Mutating a minibinder against a DinB-like protein

The target is a DinB-like domain-containing protein from Bacillales.

Target sequence: MNSTDSYKRKAYVKERNDRMNQHKKDILSHYNHSIAFADSLKSVSEDEWRTPIGEGKWTVAEVIGHFVPWDEFVLHQRLPYFFSTEELPKGPDAEETNHRAASKAREDSQEKTIDGFISARTALCKAVGEIPDEKWERTFTIGKTTLSLSQYLKGLKDHDEHHFSQIKNALK

Starting binder sequence: SAEEVIAEVRRLVEAGQDFEAFRLAYDYLLELFMNRRPIDDELVELYAELYRDRGIDPEVYLVDAEWFLEDLRDLQEERNR

Computed backbone of the complex, before any changes:
Amino acid sequence: MNSTDSYKRKAYVKERNDRMNQHKKDILSHYNHSIAFADSLKSVSEDEWRTPIGEGKWTVAEVIGHFVPWDEFVLHQRLPYFFSTEELPKGPDAEETNHRAASKAREDSQEKTIDGFISARTALCKAVGEIPDEKWERTFTIGKTTLSLSQYLKGLKDHDEHHFSQIKNALK
Amino acid sequence: SAEEVIAEVRRLVEAGQDFEAFRLAYDYLLELFMNRRPIDDELVELYAELYRDRGIDPEVYLVDAEWFLEDLRDLQEERNR
Repeated sequence: MNSTDSYKRKAYVKERNDRMNQHKKDILSHYNHSIAFADSLKSVSEDEWRTPIGEGKWTVAEVIGHFVPWDEFVLHQRLPYFFSTEELPKGPDAEETNHRAASKAREDSQEKTIDGFISARTALCKAVGEIPDEKWERTFTIGKTTLSLSQYLKGLKDHDEHHFSQIKNALK
Repeated sequence: SAEEVIAEVRRLVEAGQDFEAFRLAYDYLLELFMNRRPIDDELVELYAELYRDRGIDPEVYLVDAEWFLEDLRDLQEERNR
């Protein structure tokens, strides 16, 4: 290998590694922010907690509550299988899962729902942080879609931001 | 701008890069949604086409992708009142 090729390869590797590190930092920062955000919701009134995020939509409680089974699914049925030779488990029925989670959130106290979110999200954040940096750009296939771990976790972050935006708007 | 994003989404689709096109559309729409800015109708329809018709996997993105589409359309209707 001549020195020009070695130099170009070194520059490429450094640039790629910097991007991977930044993606992981962004995801972990988001998870820490989401935990703090949920904790801050302990201080809203029960009336605010039970306020729909829009006409005919879930309440703040139901939105926060629905994350719990999905965080648990990602932690137990996605992350362990992304790096195995086994076929990825099918996700649970989304409508039934969301319905059950919303029903549970309506019955649970505000603090119980928030503590459930924080507990599940903390476990997920720890597991994500323990994934070696070099695996973040490894790809896998979910159904017909091939994506990297970085792209998958970005999609989960986007889902959070979508709903957190609705909660913040409802509580203004 | 929405015009620039739409052009790039269409270019990526023509290049066979459907997932990248979907990600670009979603990212831009999410920023507009979070800031309550005007939502471009053409981009919303491109977004819907990308996940429904081009094989973007529903197990991750249908749960959020369909829900997000509904919320985008609701925000458009609120703004138009």

All structures and binding changes here are computed predictions, not laboratory measurements.

What does Asp27→Ser do to the starting binder, whose aspartate forms a salt bridge with target Lys154 but also lies near target Asp158? The mutation is expected to enhance affinity, and this mutant becomes the incumbent. Ser27 hydrogen-bonds to both target residues. Elsewhere, binder Glu20 and Arg23 gain contacts with target Gln151, although Arg23 loses its salt bridge to Asp158. A neutral hydroxyl probably suits this spot because it can engage neighbors of opposite charge without repelling either.

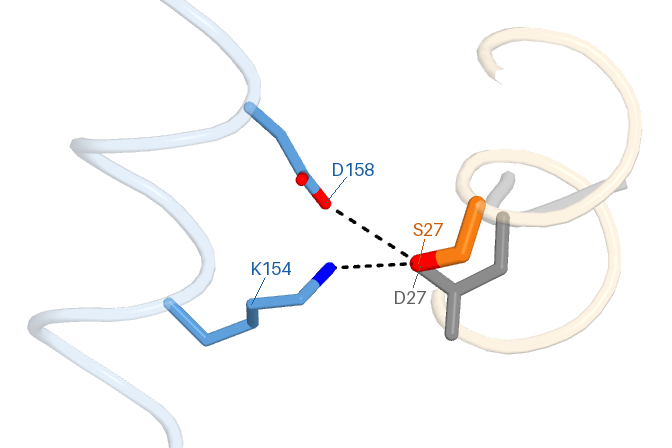
Asp27→Ser beside target Lys154 and Asp158, with the old side chain in gray, the new one in orange and target residues in blue. These views use one predicted model apiece and draw its polar contacts as dashes; the text goes by what most predictions agree on, which may be fewer bonds.

How does Met34→Tyr + Asp71→His fare, given that the methionine rests against target Glu161 and the aspartate hydrogen-bonds to target His162 and Gln166? The result is a large predicted loss. The mutant cannot be placed reliably on the target, so its contacts are unknown. A rigid ring might fit poorly at 34, or the carboxylate might be missed at 71.

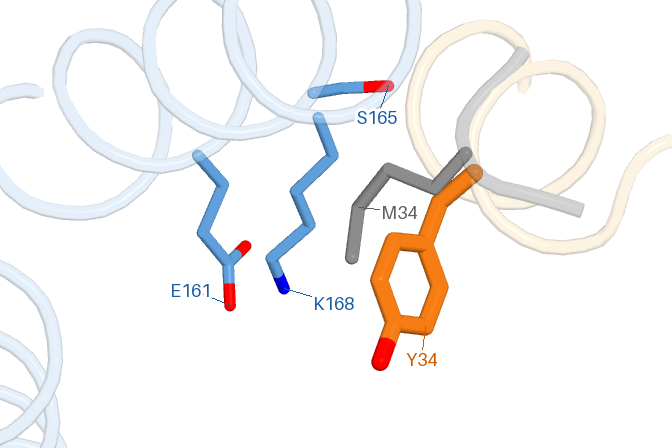
Met34→Tyr, overlaid on the earlier design's pose, with target Glu161, Ser165 and Lys168.

Binder Arg36 sits in a loop near the like charge of target Lys172, so what follows from Arg36→Met? It is computed to be strongly unfavorable. Methionine only grazes target Asn169, and binder Ser27 loses its hydrogen bond to target Lys154. Any relief from repulsion seems to be outweighed, perhaps because this loop position prefers a polar group.

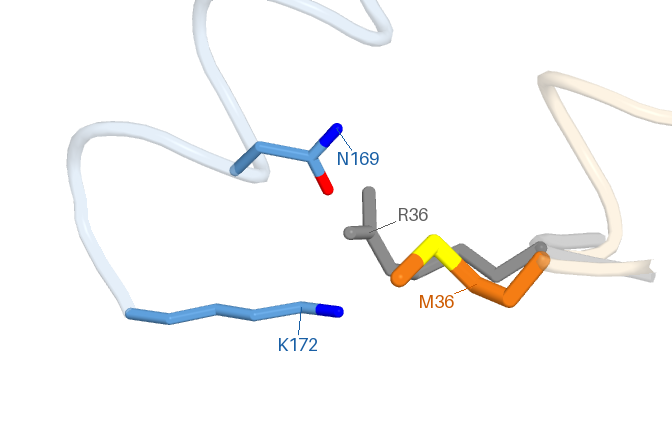
Arg36→Met with target Asn169 and Lys172.

What happens with Asp71→Trp, which replaces the binder's hydrogen-bond partner for target His162 and Gln166? This is expected to reduce affinity sharply, and no dependable binding arrangement emerges. A bulky indole probably cannot substitute for a compact carboxylate among these polar residues. The histidine tried here earlier also removed that carboxylate.

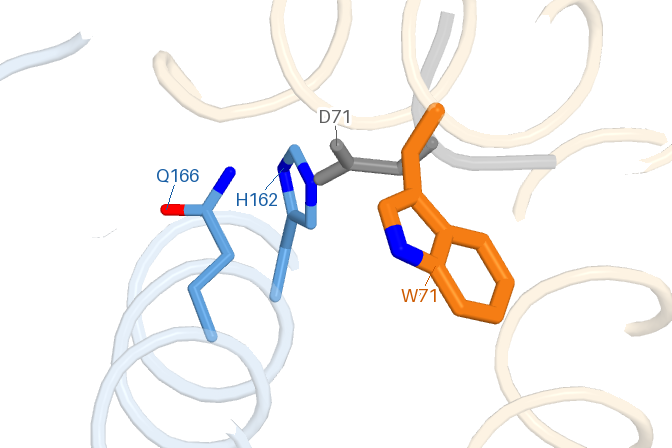
Asp71→Trp, overlaid on the earlier design's pose, with target His162 and Gln166.

Binder Tyr26 lies against target Asp158, while binder Leu62 contacts target Trp70 and Leu156 and makes a backbone hydrogen bond to target His159. How does Tyr26→Lys + Leu62→Phe compare? It gives a predicted loss. Lys26 finds no lasting partner, despite the acidic residue nearby. Phe62 keeps the hydrophobic contacts, but the backbone bond disappears. Either the missing tyrosine ring or a shift of the loop around phenylalanine could be responsible.

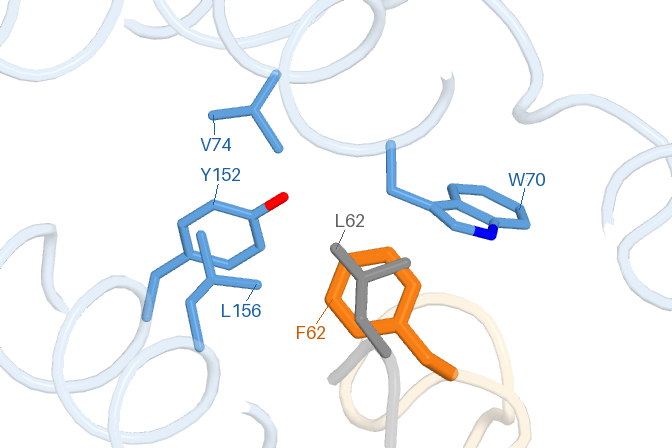
Leu62→Phe with target Trp70, Val74, Tyr152 and Leu156.

What comes of Val63→Ala, at a loop residue that only brushes target Gly155 and His159? The mutation is computed to be unfavorable. Alanine lightly touches target Ala94 instead, binder Asp64 gains contacts with the target, and binder Trp67 loses touch with target Ile53. Valine's branched side chain may help set the shape of the loop, even with little contact of its own.

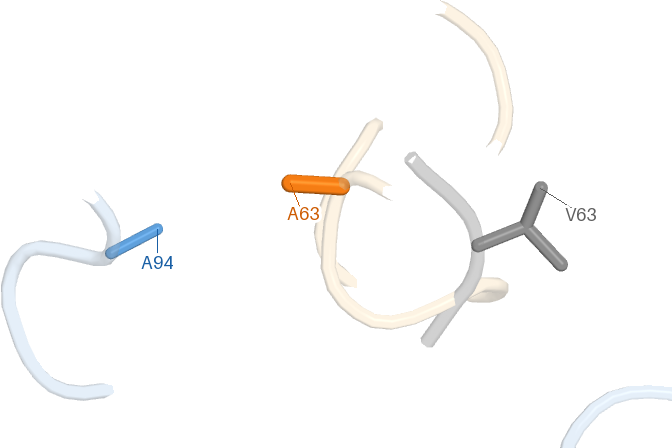
Val63→Ala, with the old binder overlaid on the new pose, near target Ala94.

How does Arg36→Ser do in place of the arginine near target Lys172? It is expected to reduce affinity, though less than methionine. Serine makes only glancing contact with Lys172, and nothing else changes at the interface. The contacts do not explain the loss, but its smaller size fits a preference for polar residues here.

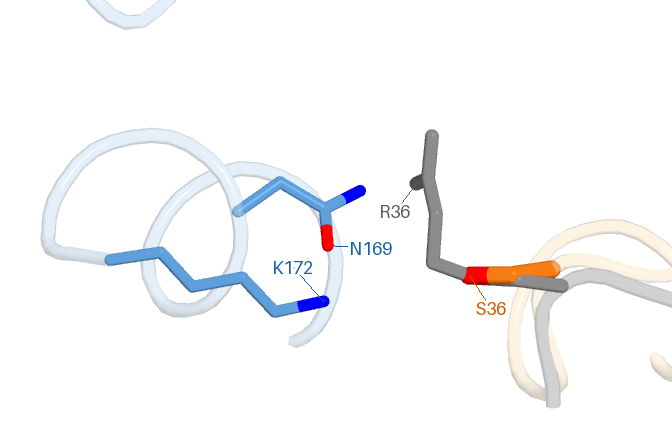
Arg36→Ser with target Asn169 and Lys172.

What is the effect of Glu59→Tyr + Trp67→Tyr, where the glutamate has no consistent partner and the tryptophan nestles among target Ile53, Lys57, Trp58, His163 and Gln166? A large loss is predicted. Tyr59 reaches target Trp70, Gly91 and Ala94 and hydrogen-bonds to the backbone of target Pro92. Tyr67 picks up target His162 but gives up Ile53 and Trp58, and binder Glu70 loses its salt bridge to Lys57. The smaller ring may underfill the tryptophan's site, although Tyr59 could also be pulling the loop out of place.

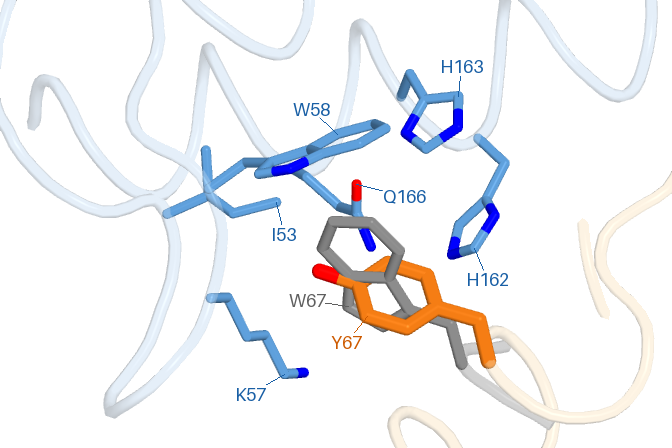
Trp67→Tyr with target Ile53, Lys57, Trp58, His162, His163 and Gln166.

Binder Phe68 leans on target His162, so how does Phe68→Lys turn out? It is computed to be highly unfavorable, and the mutant's position on the target is uncertain. A flexible, charged chain probably cannot replace the flat surface that phenylalanine offers the histidine, and it may also weaken the binder's own packing.

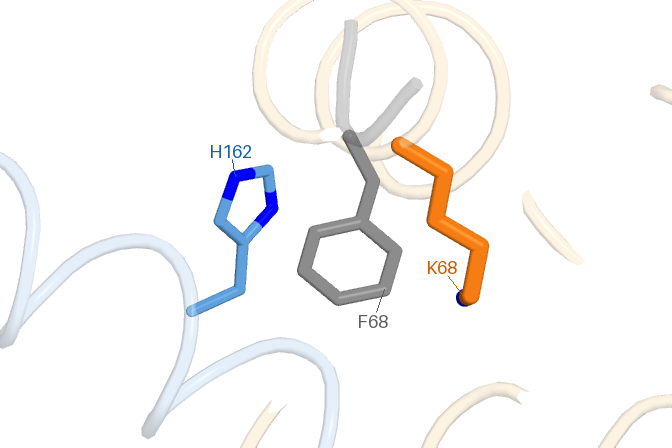
Phe68→Lys, overlaid on the earlier design's pose, with target His162.

What about Phe19→Met + Tyr61→Asp, when the phenylalanine covers target Thr145 and Leu147 and the tyrosine lies over target Gly155? The pair is expected to reduce affinity greatly, leaving no trustworthy model of the complex. Both rings are removed from a largely nonpolar patch, where an aspartate could be costly to bury. The separate effects are unknown.

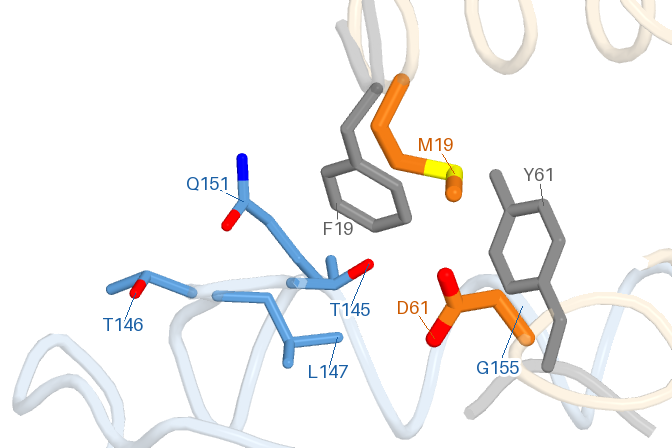
Phe19→Met + Tyr61→Asp, overlaid on the earlier design's pose, with target Thr145, Thr146, Leu147, Gln151 and Gly155.

How does Arg36→Phe + Glu70→Phe fare, replacing the arginine near target Lys172 and the glutamate that pairs with target Lys57? This brings a large predicted loss, with no well-defined docking. Phenylalanine cannot keep the salt bridge at 70, and methionine has already suggested that position 36 disfavors hydrophobic groups. Either mutation could account for the result.

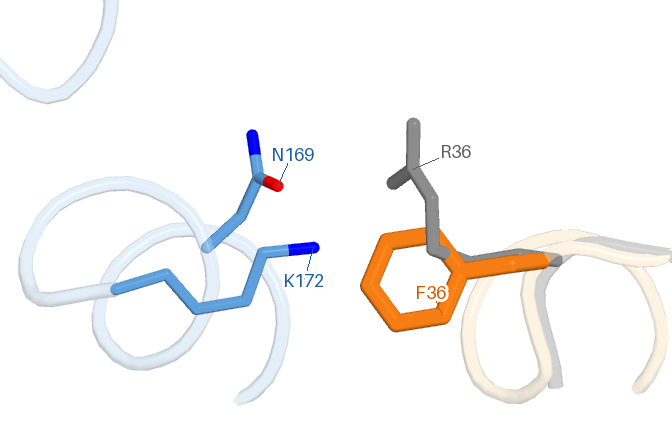
Arg36→Phe with target Asn169 and Lys172.

What does Leu30→Met do, where the leucine fits against target Asp158, Glu161 and His162? It is computed to be strongly unfavorable, and the binding geometry is left unresolved. The two side chains are similar in size and hydrophobicity, which suggests that leucine's branched shape matters against this target helix.

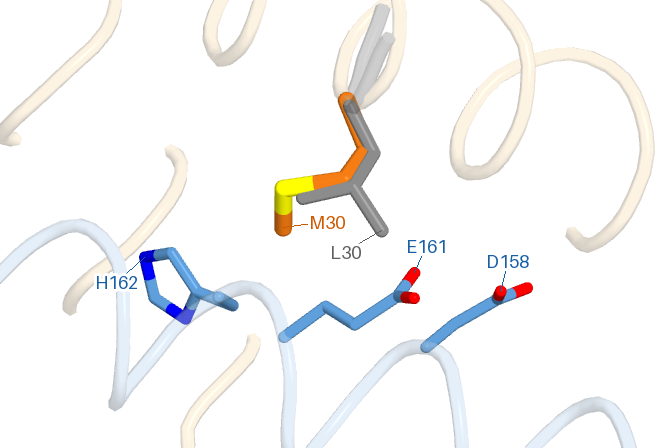
Leu30→Met, overlaid on the earlier design's pose, with target Asp158, Glu161 and His162.

What results from Phe19→Leu + Tyr61→Trp, at the binder residues that touch target Thr145 and Leu147, and target Gly155, respectively? There is a predicted gain, and this mutant becomes the incumbent, retaining Ser27. Leu19 keeps only Thr145, while Trp61 spreads over Leu147, Tyr152 and Gly155. Glycine leaves room for a broad ring, and the smaller leucine may let the indole take over Leu147. This fits the earlier loss when the patch had no binder ring, but neither mutation is tested alone.

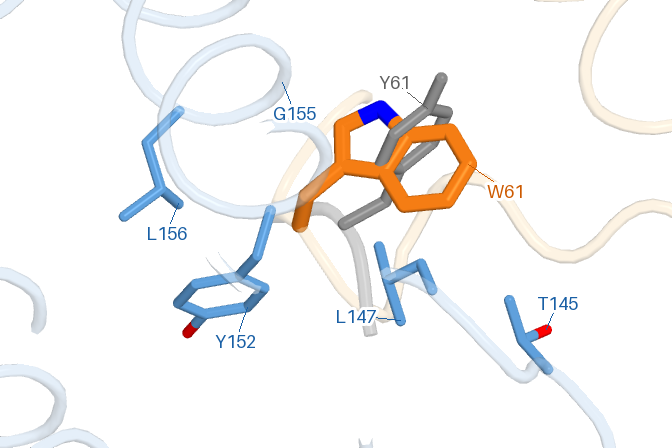
Tyr61→Trp with target Thr145, Leu147, Tyr152, Gly155 and Leu156.

In this incumbent, Val63 contacts target His159 and Ala65 has no regular partner on the target. How does Val63→Pro + Ala65→Asn compare? It is expected to reduce affinity substantially. Pro63 moves to target Trp70 and Ala94, Asn65 remains unengaged, and binder Leu62 loses its backbone bond to His159. As with alanine at 63, the loop appears to rearrange, though asparagine may also unsettle the helix that follows.

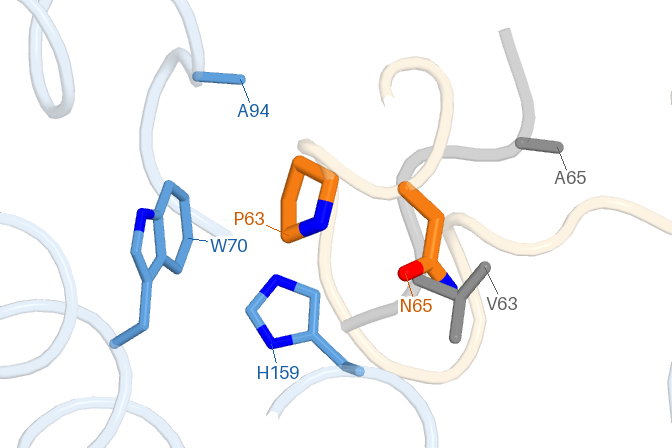
Val63→Pro + Ala65→Asn, with the old binder overlaid on the new pose, near target Trp70, Ala94 and His159.

What does Trp67→Pro do to the helical residue seated among target Ile53, Lys57, Trp58, His163 and Gln166? The predicted loss is large. Proline merely skims target His162, and binder Leu62 loses both its contact with target Leu156 and its backbone bond to target His159. Like tyrosine, proline probably leaves the site underfilled, and it may distort the helix too.

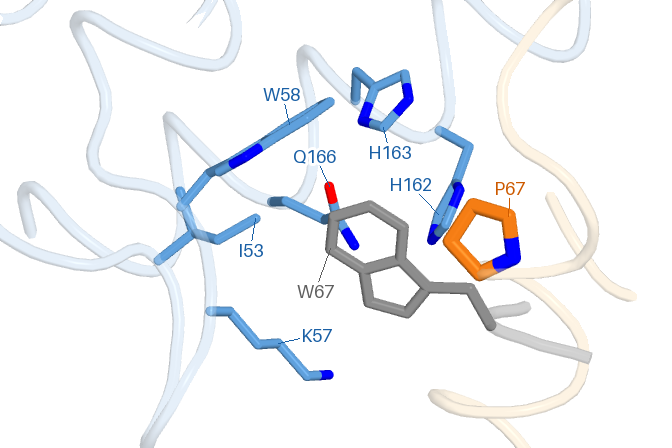
Trp67→Pro with target Ile53, Lys57, Trp58, His162, His163 and Gln166.

The best design overall carries Phe19→Leu + Asp27→Ser + Tyr61→Trp. It shows a large predicted gain over the starting binder, and its interface is modelled with confidence.

Final binder sequence: SAEEVIAEVRRLVEAGQDLEAFRLAYSYLLELFMNRRPIDDELVELYAELYRDRGIDPEVWLVDAEWFLEDLRDLQEERNR

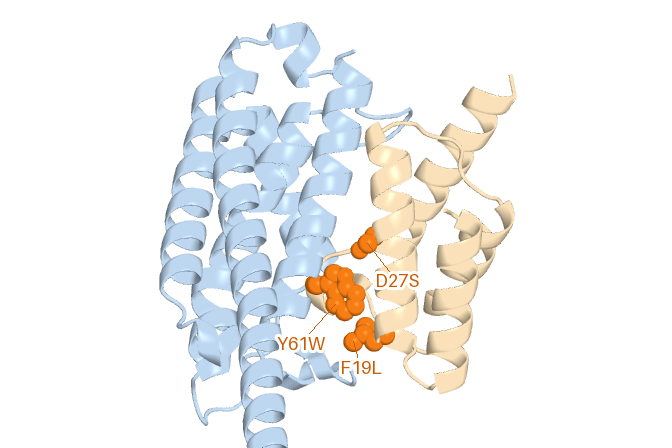
The final complex, with the target in pale blue, the binder in pale orange and the side chains that differ from the start as orange spheres.

Against this target, the predictions favor a binder that covers the helical stretch from Gln151 to Asn169 with closely fitted side chains. On one binder helix, they favor a small neutral hydrogen-bonder at 27, between target Lys154 and Asp158, and a branched leucine at 30. In the binder's loop, they favor tryptophan at 61, paired with leucine at 19, over target Leu147, Tyr152 and Gly155, followed by Leu62 and Val63 against target His159. On the next binder helix, they favor tryptophan at 67 beside target Ile53 and Trp58, an aromatic ring at 68, and a carboxylate at 71 for target His162 and Gln166. Arginine is the best residue tried at 36, and in the final model it hydrogen-bonds to target Asn169. Support for binder Tyr26, Met34, Leu62 and Glu70 is weaker, since each is changed only in a double mutant.

The predictions argue against an acid at 27, hydrophobic residues at 36, bulky rings at 71, lysine at 68, smaller side chains at 63 or 67, and even a methionine at 30.